# Mutations at the interface of a minibinder with XisI

The binder covers a surface of the XisI protein from Bacteroidota that is built from strands, loops and a short helix. Basic side chains project from the strands, an adjoining loop combines an isoleucine with acidic residues, and a hydrophobic, aromatic patch extends onto the helix.

Target sequence: MEKIEKYQNIIIEWLEAFAKRSKLANMPNVENKVIVDKKNGSFQLLRIGWEGDRYVFSVVFHFDIKNGKVWFQRNITEYDVVDDLIEMGIPPSDIVLGFQPPYARKYTGLAVA

Starting design, an 87-residue helical minibinder: MEIEELVEEIKEAMKEAVKNGKLDLDPDVAREKLKKLIEEGLESKDPKTFFRALNLFQRLKDAIEDPGNDKEALNKIYKKAIKILDQ

Backbone model:
Amino acid sequence: MEKIEKYQNIIIEWLEAFAKRSKLANMPNVENKVIVDKKNGSFQLLRIGWEGDRYVFSVVFHFDIKNGKVWFQRNITEYDVVDDLIEMGIPPSDIVLGFQPPYARKYTGLAVA
Amino acid sequence: MEIEELVEEIKEAMKEAVKNGKLDLDPDVAREKLKKLIEEGLESKDPKTFFRALNLFQRLKDAIEDPGNDKEALNKIYKKAIKILDQ
Repeated sequence: MEKIEKYQNIIIEWLEAFAKRSKLANMPNVENKVIVDKKNGSFQLLRIGWEGDRYVFSVVFHFDIKNGKVWFQRNITEYDVVDDLIEMGIPPSDIVLGFQPPYARKYTGLAVA
Repeated sequence: MEIEELVEEIKEAMKEAVKNGKLDLDPDVAREKLKKLIEEGLESKDPKTFFRALNLFQRLKDAIEDPGNDKEALNKIYKKAIKILDQ
């Protein structure tokens, strides 16, 4: 319970910092929105808005807490998020790259499930 | 699914992105790097580097499939994956 709450807080802190850091003047009509569901253990960053005449609605990052571990379910950026989470205190043995097929996870140096 | 099947799925997504003008790449370089991933895989002297590149190509595939991503975003992921493979 305390471990899970710690991981949730780290994820939220990371996402909020990323959202602020990524709020640049070059896309004033696109919002970075952090979605927090502590009850179900789900967290994500959305990009929502208009880039000129193009509607943007995109889940950039998604995390689930599953069986005491952080499941990194989506990353559509070049940013190395896992390294930051480890530095903030989530051990590699408690991170699963959920966006990778199960057979590939054994090569990550992270948890497989 | 074997690493070869994953690489084929990534290649198909990249081909579609190039066809749609969303990814700007040198097809000879891309083909060479993906062939290297299949042939060397975990038997290379630095498998963590090859896995990091594979991870980025998987993220590229997921980003290509997201209608909200633009050419600049896709190219950032691709270029990073290629840079890692160049070592």

All structures and outcomes here are computed, and none has been tested by experiment.

In the starting design, the binder's first and third helices meet the aromatic patch at target Phe99, Pro101, Tyr103 and Tyr107. Its third and fourth helices flank the target loop from Ile76 to Asp80, and the binder loop between them reaches target Arg54, Ser58 and Arg74. Each trial mutates the binder and is compared with the running best.

## The aromatic patch and the acidic loop

Trial 1 introduces p.Phe51Trp + p.Asn69Gln + p.Lys76Ala, and computed binding goes up. On the binder's third helix, Trp51 keeps the phenylalanine's contact with target Tyr107, and its larger ring also reaches Thr108. In the binder loop, the longer Gln69 packs against target Ile76 and hydrogen-bonds to its backbone, where asparagine only grazed it. Binder Ala76 still touches target Glu78. The added reach at positions 51 and 69 plausibly helps, though neither is tested alone. All three mutations are carried forward.

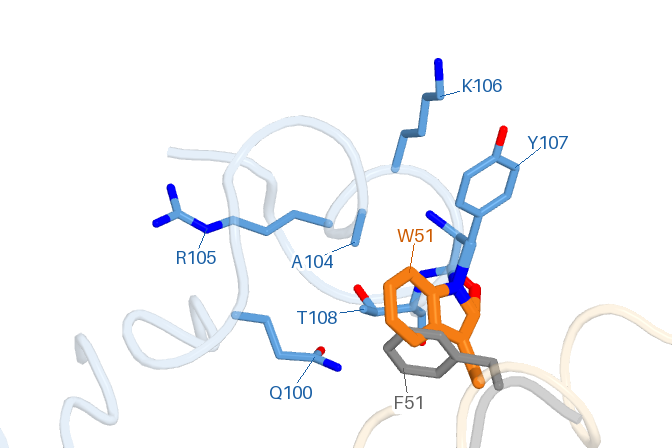
The p.Phe51Trp site with target Ala104, Tyr107 and Thr108; in close-ups the old side chain is gray, the new one orange and target residues blue. Dashes in these pictures mark polar contacts in a single prediction; the text counts only contacts that most of the models share.

With p.Leu25Tyr + p.Leu56Tyr in trial 2, predicted affinity rises. Neither leucine had a lasting contact with the target, and binder Tyr25, in a loop, has none either. On the third helix, however, Tyr56 hydrogen-bonds to target Asp80. A hydroxyl donor suits a carboxylate, making this the likelier source of the gain. Binder Ile3 also picks up target Tyr103, while binder Trp51 loses target Thr108. Both tyrosines join the running best.

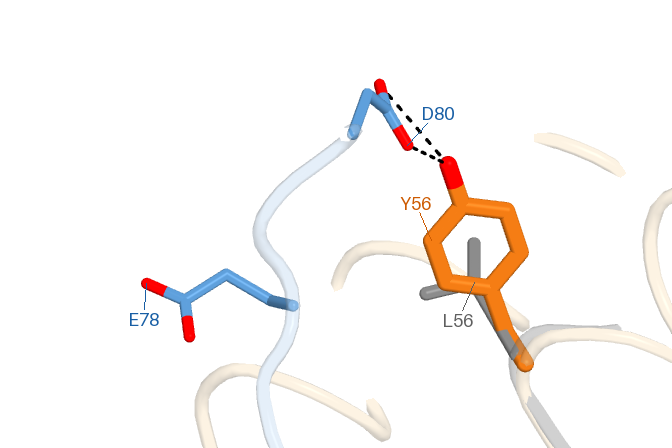
The p.Leu56Tyr site with target Glu78 and Asp80.

## The periphery

Trial 3, p.Glu9Arg + p.Asp86Glu, is predicted to weaken binding. These positions, on the binder's first and fourth helices, make no persistent target contact before or after. Binder Lys22 comes near the like-charged target Arg54, and binder Tyr56 gains contact with target Glu78, but the contacts offer no clear explanation. Neither mutation is kept.

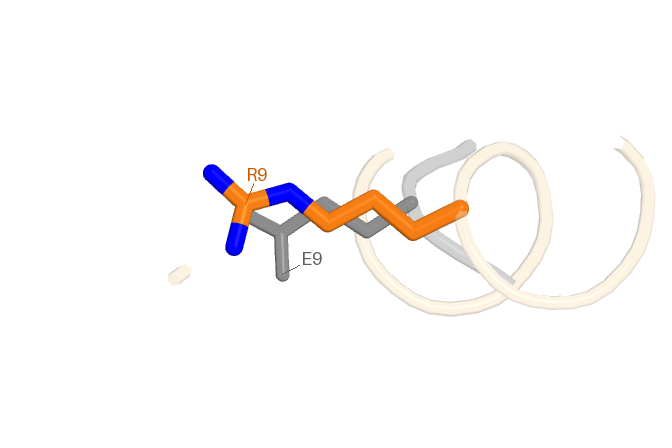
The p.Glu9Arg site, with no target residue close enough to be drawn.

## The strands and the neighboring contacts

Trial 4 combines p.Glu2Ala + p.Asp66Glu + p.Lys80Arg, and computed binding goes down sharply. Like the aspartate, Glu66 in the binder loop hydrogen-bonds to target Ser58 and forms a salt bridge with Arg74. Binder Arg80 preserves the salt bridge to target Asp80, and binder position 2 still only brushes target Tyr103. The retained contacts do not explain the loss, although the longer acid may fit less comfortably. The running best stands.

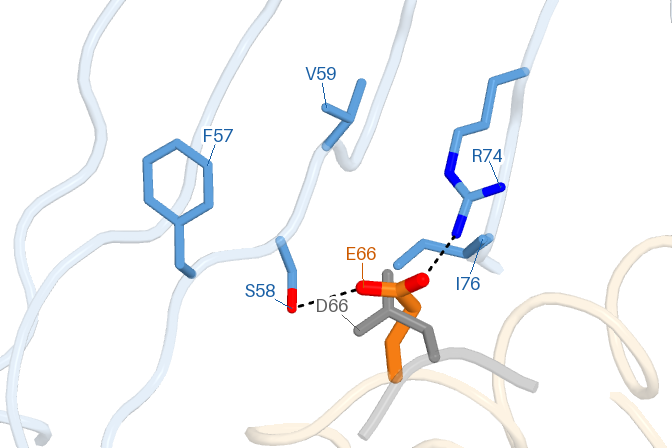
The p.Asp66Glu site with target Ser58, Arg74 and Ile76.

Under p.Trp51Phe + p.Asp62Thr + p.Gln69Lys in trial 5, predicted affinity falls steeply. Binder Phe51 holds target Ala104 and Tyr107 but gives up Tyr103, which the tryptophan reaches in the running best. Binder Thr62, on the third helix, packs against target Ile76, which the aspartate scarcely met. Binder Lys69 keeps the backbone hydrogen bond to target Ile76 but adds positive charge near the target's arginines, a possible cost. The set is discarded.

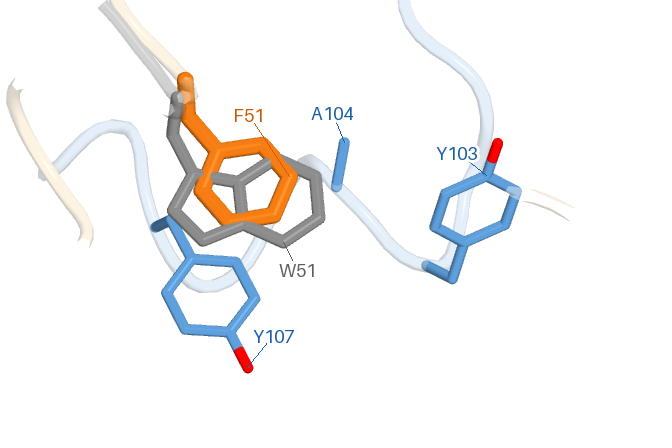
The p.Trp51Phe site with target Tyr103, Ala104 and Tyr107.

Trial 6 restores two starting residues through p.Trp51Phe + p.Tyr56Leu, and computed binding goes down. Binder Phe51 again misses target Tyr103, and binder Leu56 has no donor for target Asp80. Either loss could contribute, and the running best keeps its tryptophan and tyrosine.

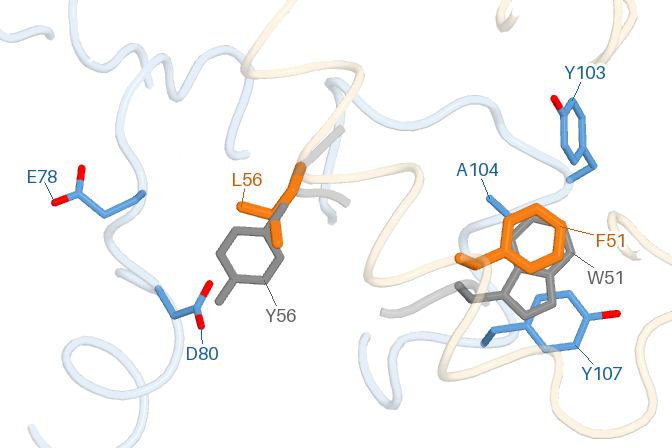
The p.Trp51Phe and p.Tyr56Leu sites with target Glu78, Asp80, Tyr103, Ala104 and Tyr107.

Trial 7, p.Ile3Val + p.Pro67Trp + p.Gly68Tyr, is predicted to weaken binding severely, and no reliable bound arrangement emerges. In the running best, binder Ile3 rests on target Tyr103, while binder Pro67 and Gly68 hydrogen-bond through their backbone to target Arg54. Proline and glycine often set a loop's shape, so bulky aromatics may distort this one, but the new contacts cannot be assessed. Nothing is carried forward.

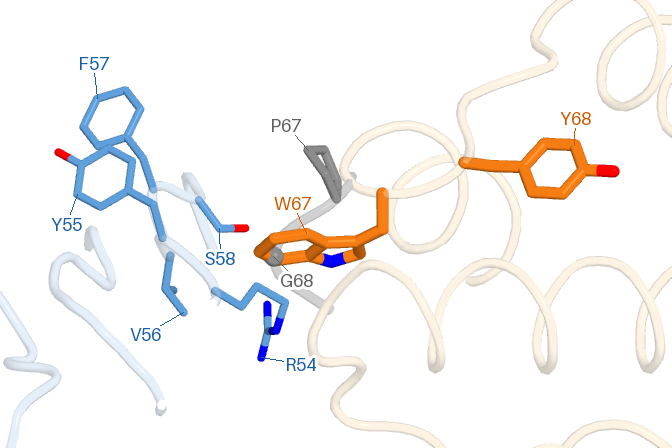
The p.Pro67Trp and p.Gly68Tyr sites with target Arg54, Val56 and Ser58.

For p.Asn55Ile + p.Asp66Thr, trial 8, predicted affinity falls a long way. Binder Thr66 hydrogen-bonds to target Arg74, but the salt bridge and the side-chain bond to Ser58 are gone. On the binder's third helix, Ile55 meets target Leu97 and Gln100 in place of Phe99, and binder Gln58 and Arg59 also leave that ring. Both the lost charge pair and the lost packing are plausible causes. The pair is rejected.

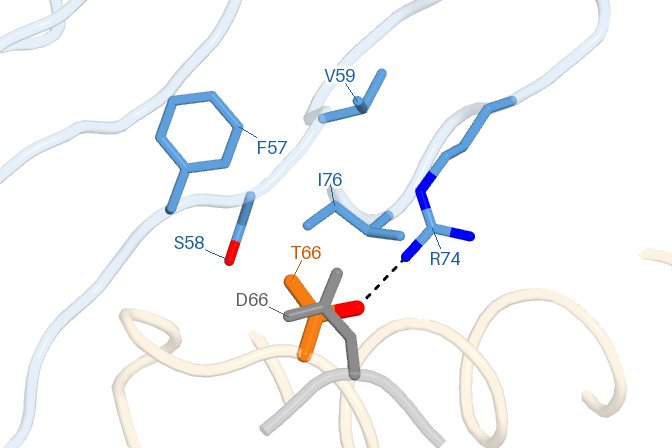
The p.Asp66Thr site with target Ser58, Arg74 and Ile76.

Trial 9 makes p.Ile3Phe + p.Asp62Gln + p.Asp70Glu, and computed binding goes down. Binder Phe3 extends from target Tyr103 to Ala104 and Tyr107, and binder Gln62 gains hydrogen bonds to the backbone of target Gln73 and Asn75. Binder Glu70 forms a salt bridge with target Arg54 while remaining near the like-charged Glu51. Binder Gln58 loses target Phe99, but otherwise the contacts look richer and leave the decline unexplained. The running best is unchanged.

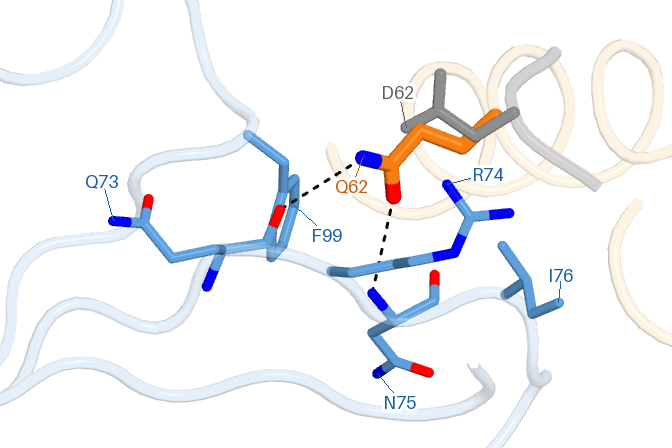
The p.Asp62Gln site with target Gln73, Arg74, Asn75 and Ile76.

## The target helix and the backbone of the acidic loop

In trial 10, p.Trp51Arg + p.Gln69Met, predicted affinity falls substantially. Binder Arg51 touches target Tyr107 and Thr108 but leaves Tyr103 and Ala104, and it puts a charge on a largely nonpolar patch. Binder Met69 still packs against target Ile76 but has no donor for its backbone. Each mutation appears to trade away suitable chemistry, and neither is retained.

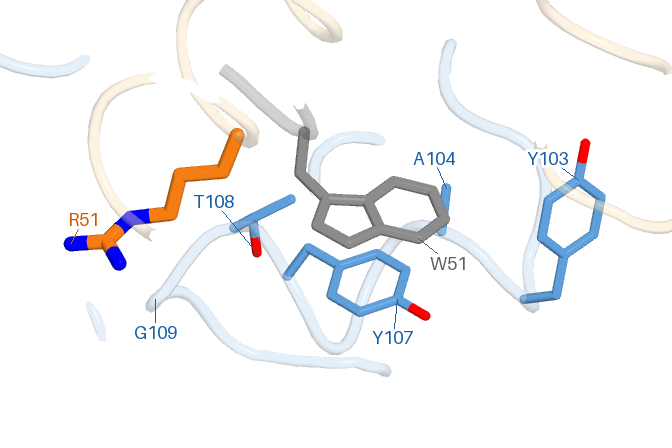
The p.Trp51Arg site with target Tyr103, Ala104, Tyr107 and Thr108.

Trial 11, p.Trp51Phe + p.Asp62Thr + p.Gln69His, is predicted to weaken binding. Binder Phe51 and Thr62 behave as in trial 5. Binder His69 keeps the hydrogen bond to the target Ile76 backbone, and its own backbone bonds to target Arg54. The variant differs from trial 5 only at this position and loses less, so histidine is favored over lysine here, perhaps because it is mostly uncharged. It is nonetheless set aside.

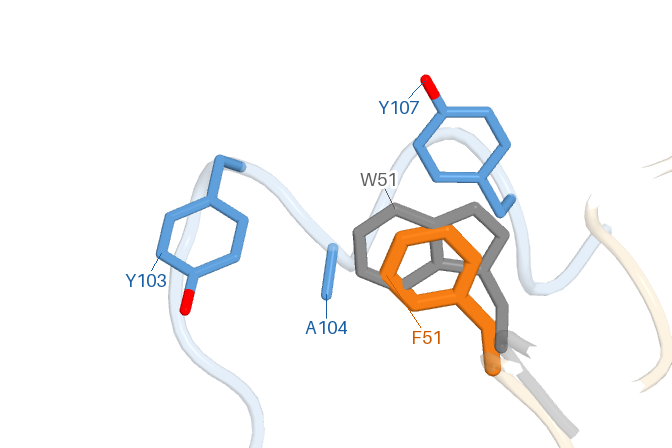
The p.Trp51Phe site with target Tyr103, Ala104 and Tyr107.

When trial 12 applies p.Tyr56Leu + p.Gln69Lys, computed binding goes down markedly. Binder Leu56 touches target Glu78 but forfeits the hydrogen bond to Asp80, and binder Ala76 loses target Glu78. Binder Lys69 reproduces the glutamine's contacts with target Ile76, so any cost there may again come from its charge. Both mutations are dropped.

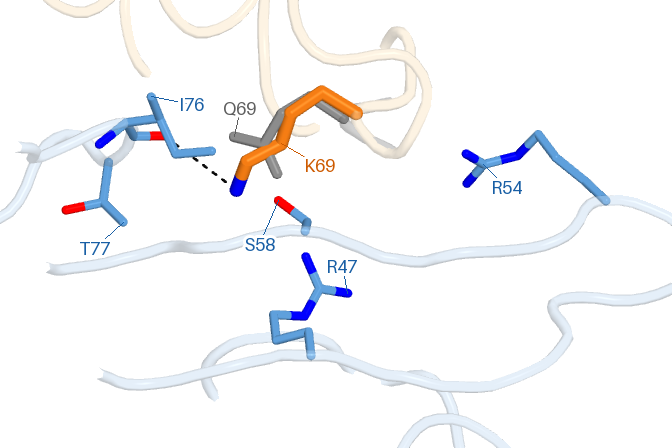
The p.Gln69Lys site with target Arg47, Arg54, Ser58 and Ile76.

## The center of the interface

Trial 13 tests p.Gln58Phe + p.Asp62Tyr + p.Pro67Gln. Predicted affinity falls drastically, and the binder cannot be placed with confidence. Previously, binder Gln58 lay against target Phe99, binder Asp62 skimmed target Arg74, Ile76 and Phe99, and the backbone of binder Pro67 bonded to target Arg54. The new rings may crowd the interface, or the loop may need its proline. The running best remains in place.

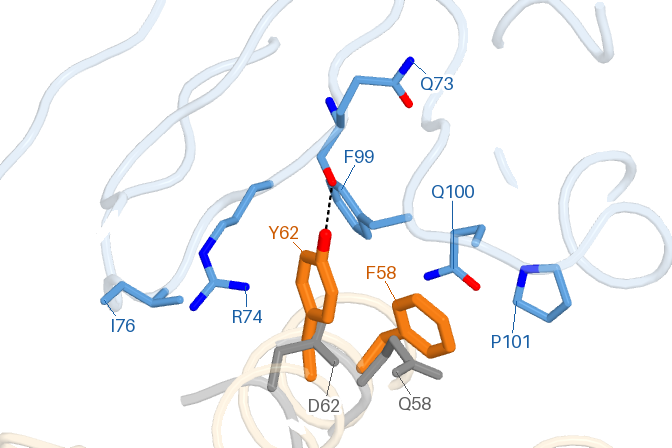
The p.Gln58Phe and p.Asp62Tyr sites with target Arg74, Ile76, Phe99 and Gln100.

Trial 14, p.Lys11Ile + p.Ala63Gly + p.Asp86Glu, is predicted to strengthen binding. Binder positions 11 and 86 have no sustained target contact in either form. On the third helix, Gly63 only grazes target Ile76, against which the alanine packed, while binder Ile77 on the fourth helix gains contact with that residue. Removing the methyl group may let target Ile76 settle differently between the helices, though no trial isolates this. All three mutations enter the running best.

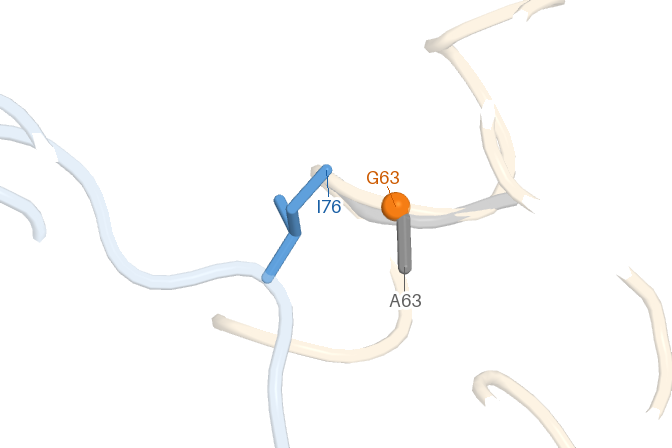
The p.Ala63Gly site with target Ile76.

With p.Tyr56Trp + p.Asp62Lys + p.Asp66Leu in trial 15, computed binding goes down heavily, leaving no dependable model of the complex. The mutations remove the hydroxyl that bonded to target Asp80 and the carboxylate that engaged target Ser58 and Arg74. They also put a binder lysine where an acid lay beside target Arg74, which would be expected to repel it. None is adopted.

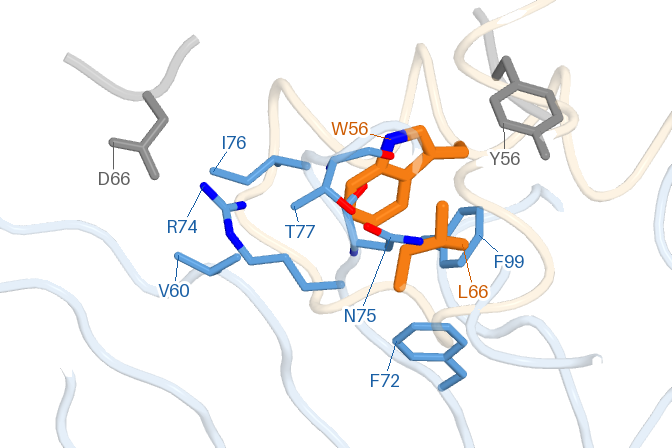
The p.Asp66Leu and p.Tyr56Trp sites, with the variant laid onto the earlier design's pose and target Arg74, Asn75, Ile76 and Phe99 drawn.

In trial 16, p.Glu43Lys + p.Tyr56Leu, predicted affinity falls. Binder position 43, in a loop, makes no lasting target contact with either charge. Binder Leu56 loses the hydrogen bond to target Asp80 and hardly reaches Glu78, and binder Ile77 leaves target Ile76. A new salt bridge from binder Arg59 to target Asp80 apparently does not compensate. The pattern points to the missing tyrosine, and the pair is not kept.

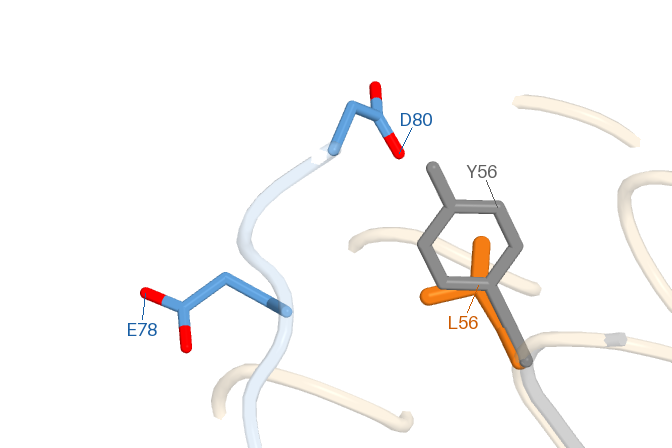
The p.Tyr56Leu site with target Glu78 and Asp80.

## What the predictions favor on this surface

The best design overall comes from trial 14 and carries p.Lys11Ile + p.Leu25Tyr + p.Phe51Trp + p.Leu56Tyr + p.Ala63Gly + p.Asn69Gln + p.Lys76Ala + p.Asp86Glu. Its predicted binding is far stronger than that of the starting design, and its interface is modelled with confidence.

Final design: MEIEELVEEIIEAMKEAVKNGKLDYDPDVAREKLKKLIEEGLESKDPKTFWRALNYFQRLKDGIEDPGQDKEALNAIYKKAIKILEQ

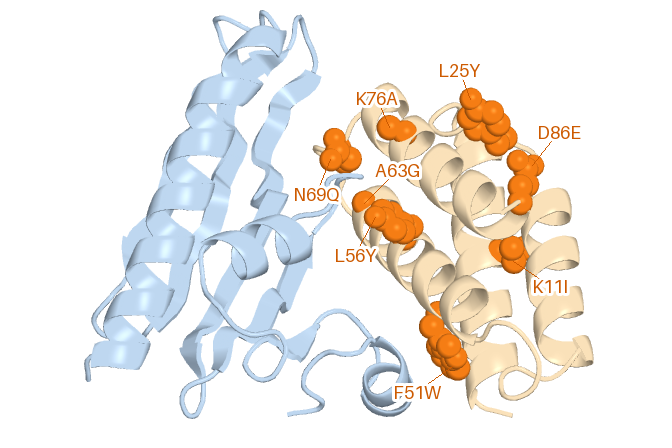
The whole final complex, with the target pale blue, the binder pale orange and side chains that differ from the start as orange spheres.

Because mutations arrive in groups, most preferences for single positions are inferences. On the aromatic patch, the predictions favor a large ring at binder position 51, tryptophan against target Ala104 and Tyr107. Binder Ile3 and Leu6 cover target Tyr103 and Pro101, and binder Asn55, Gln58 and Arg59 surround target Phe99.

At the acidic loop, they favor hydrogen-bond donors: binder Tyr56 for target Asp80, and an uncharged Gln69 for the backbone of target Ile76. Binder Arg59 bonds to this loop's backbone, binder Lys80 pairs with target Asp80, and binder Gly63 and Ile77 accommodate target Ile76. At the strands, they favor a short acid, binder Asp66, facing target Ser58 and Arg74, followed by Pro67 and Gly68 presenting their backbone to target Arg54.

The predictions disfavor variants that replace binder Asp62, Asp66 or Tyr56, put lysine at position 69, or add bulky rings at positions 67 and 68. Extra contacts alone do not ensure better computed binding, and keeping the shape and charge of the binder loop appears to matter more.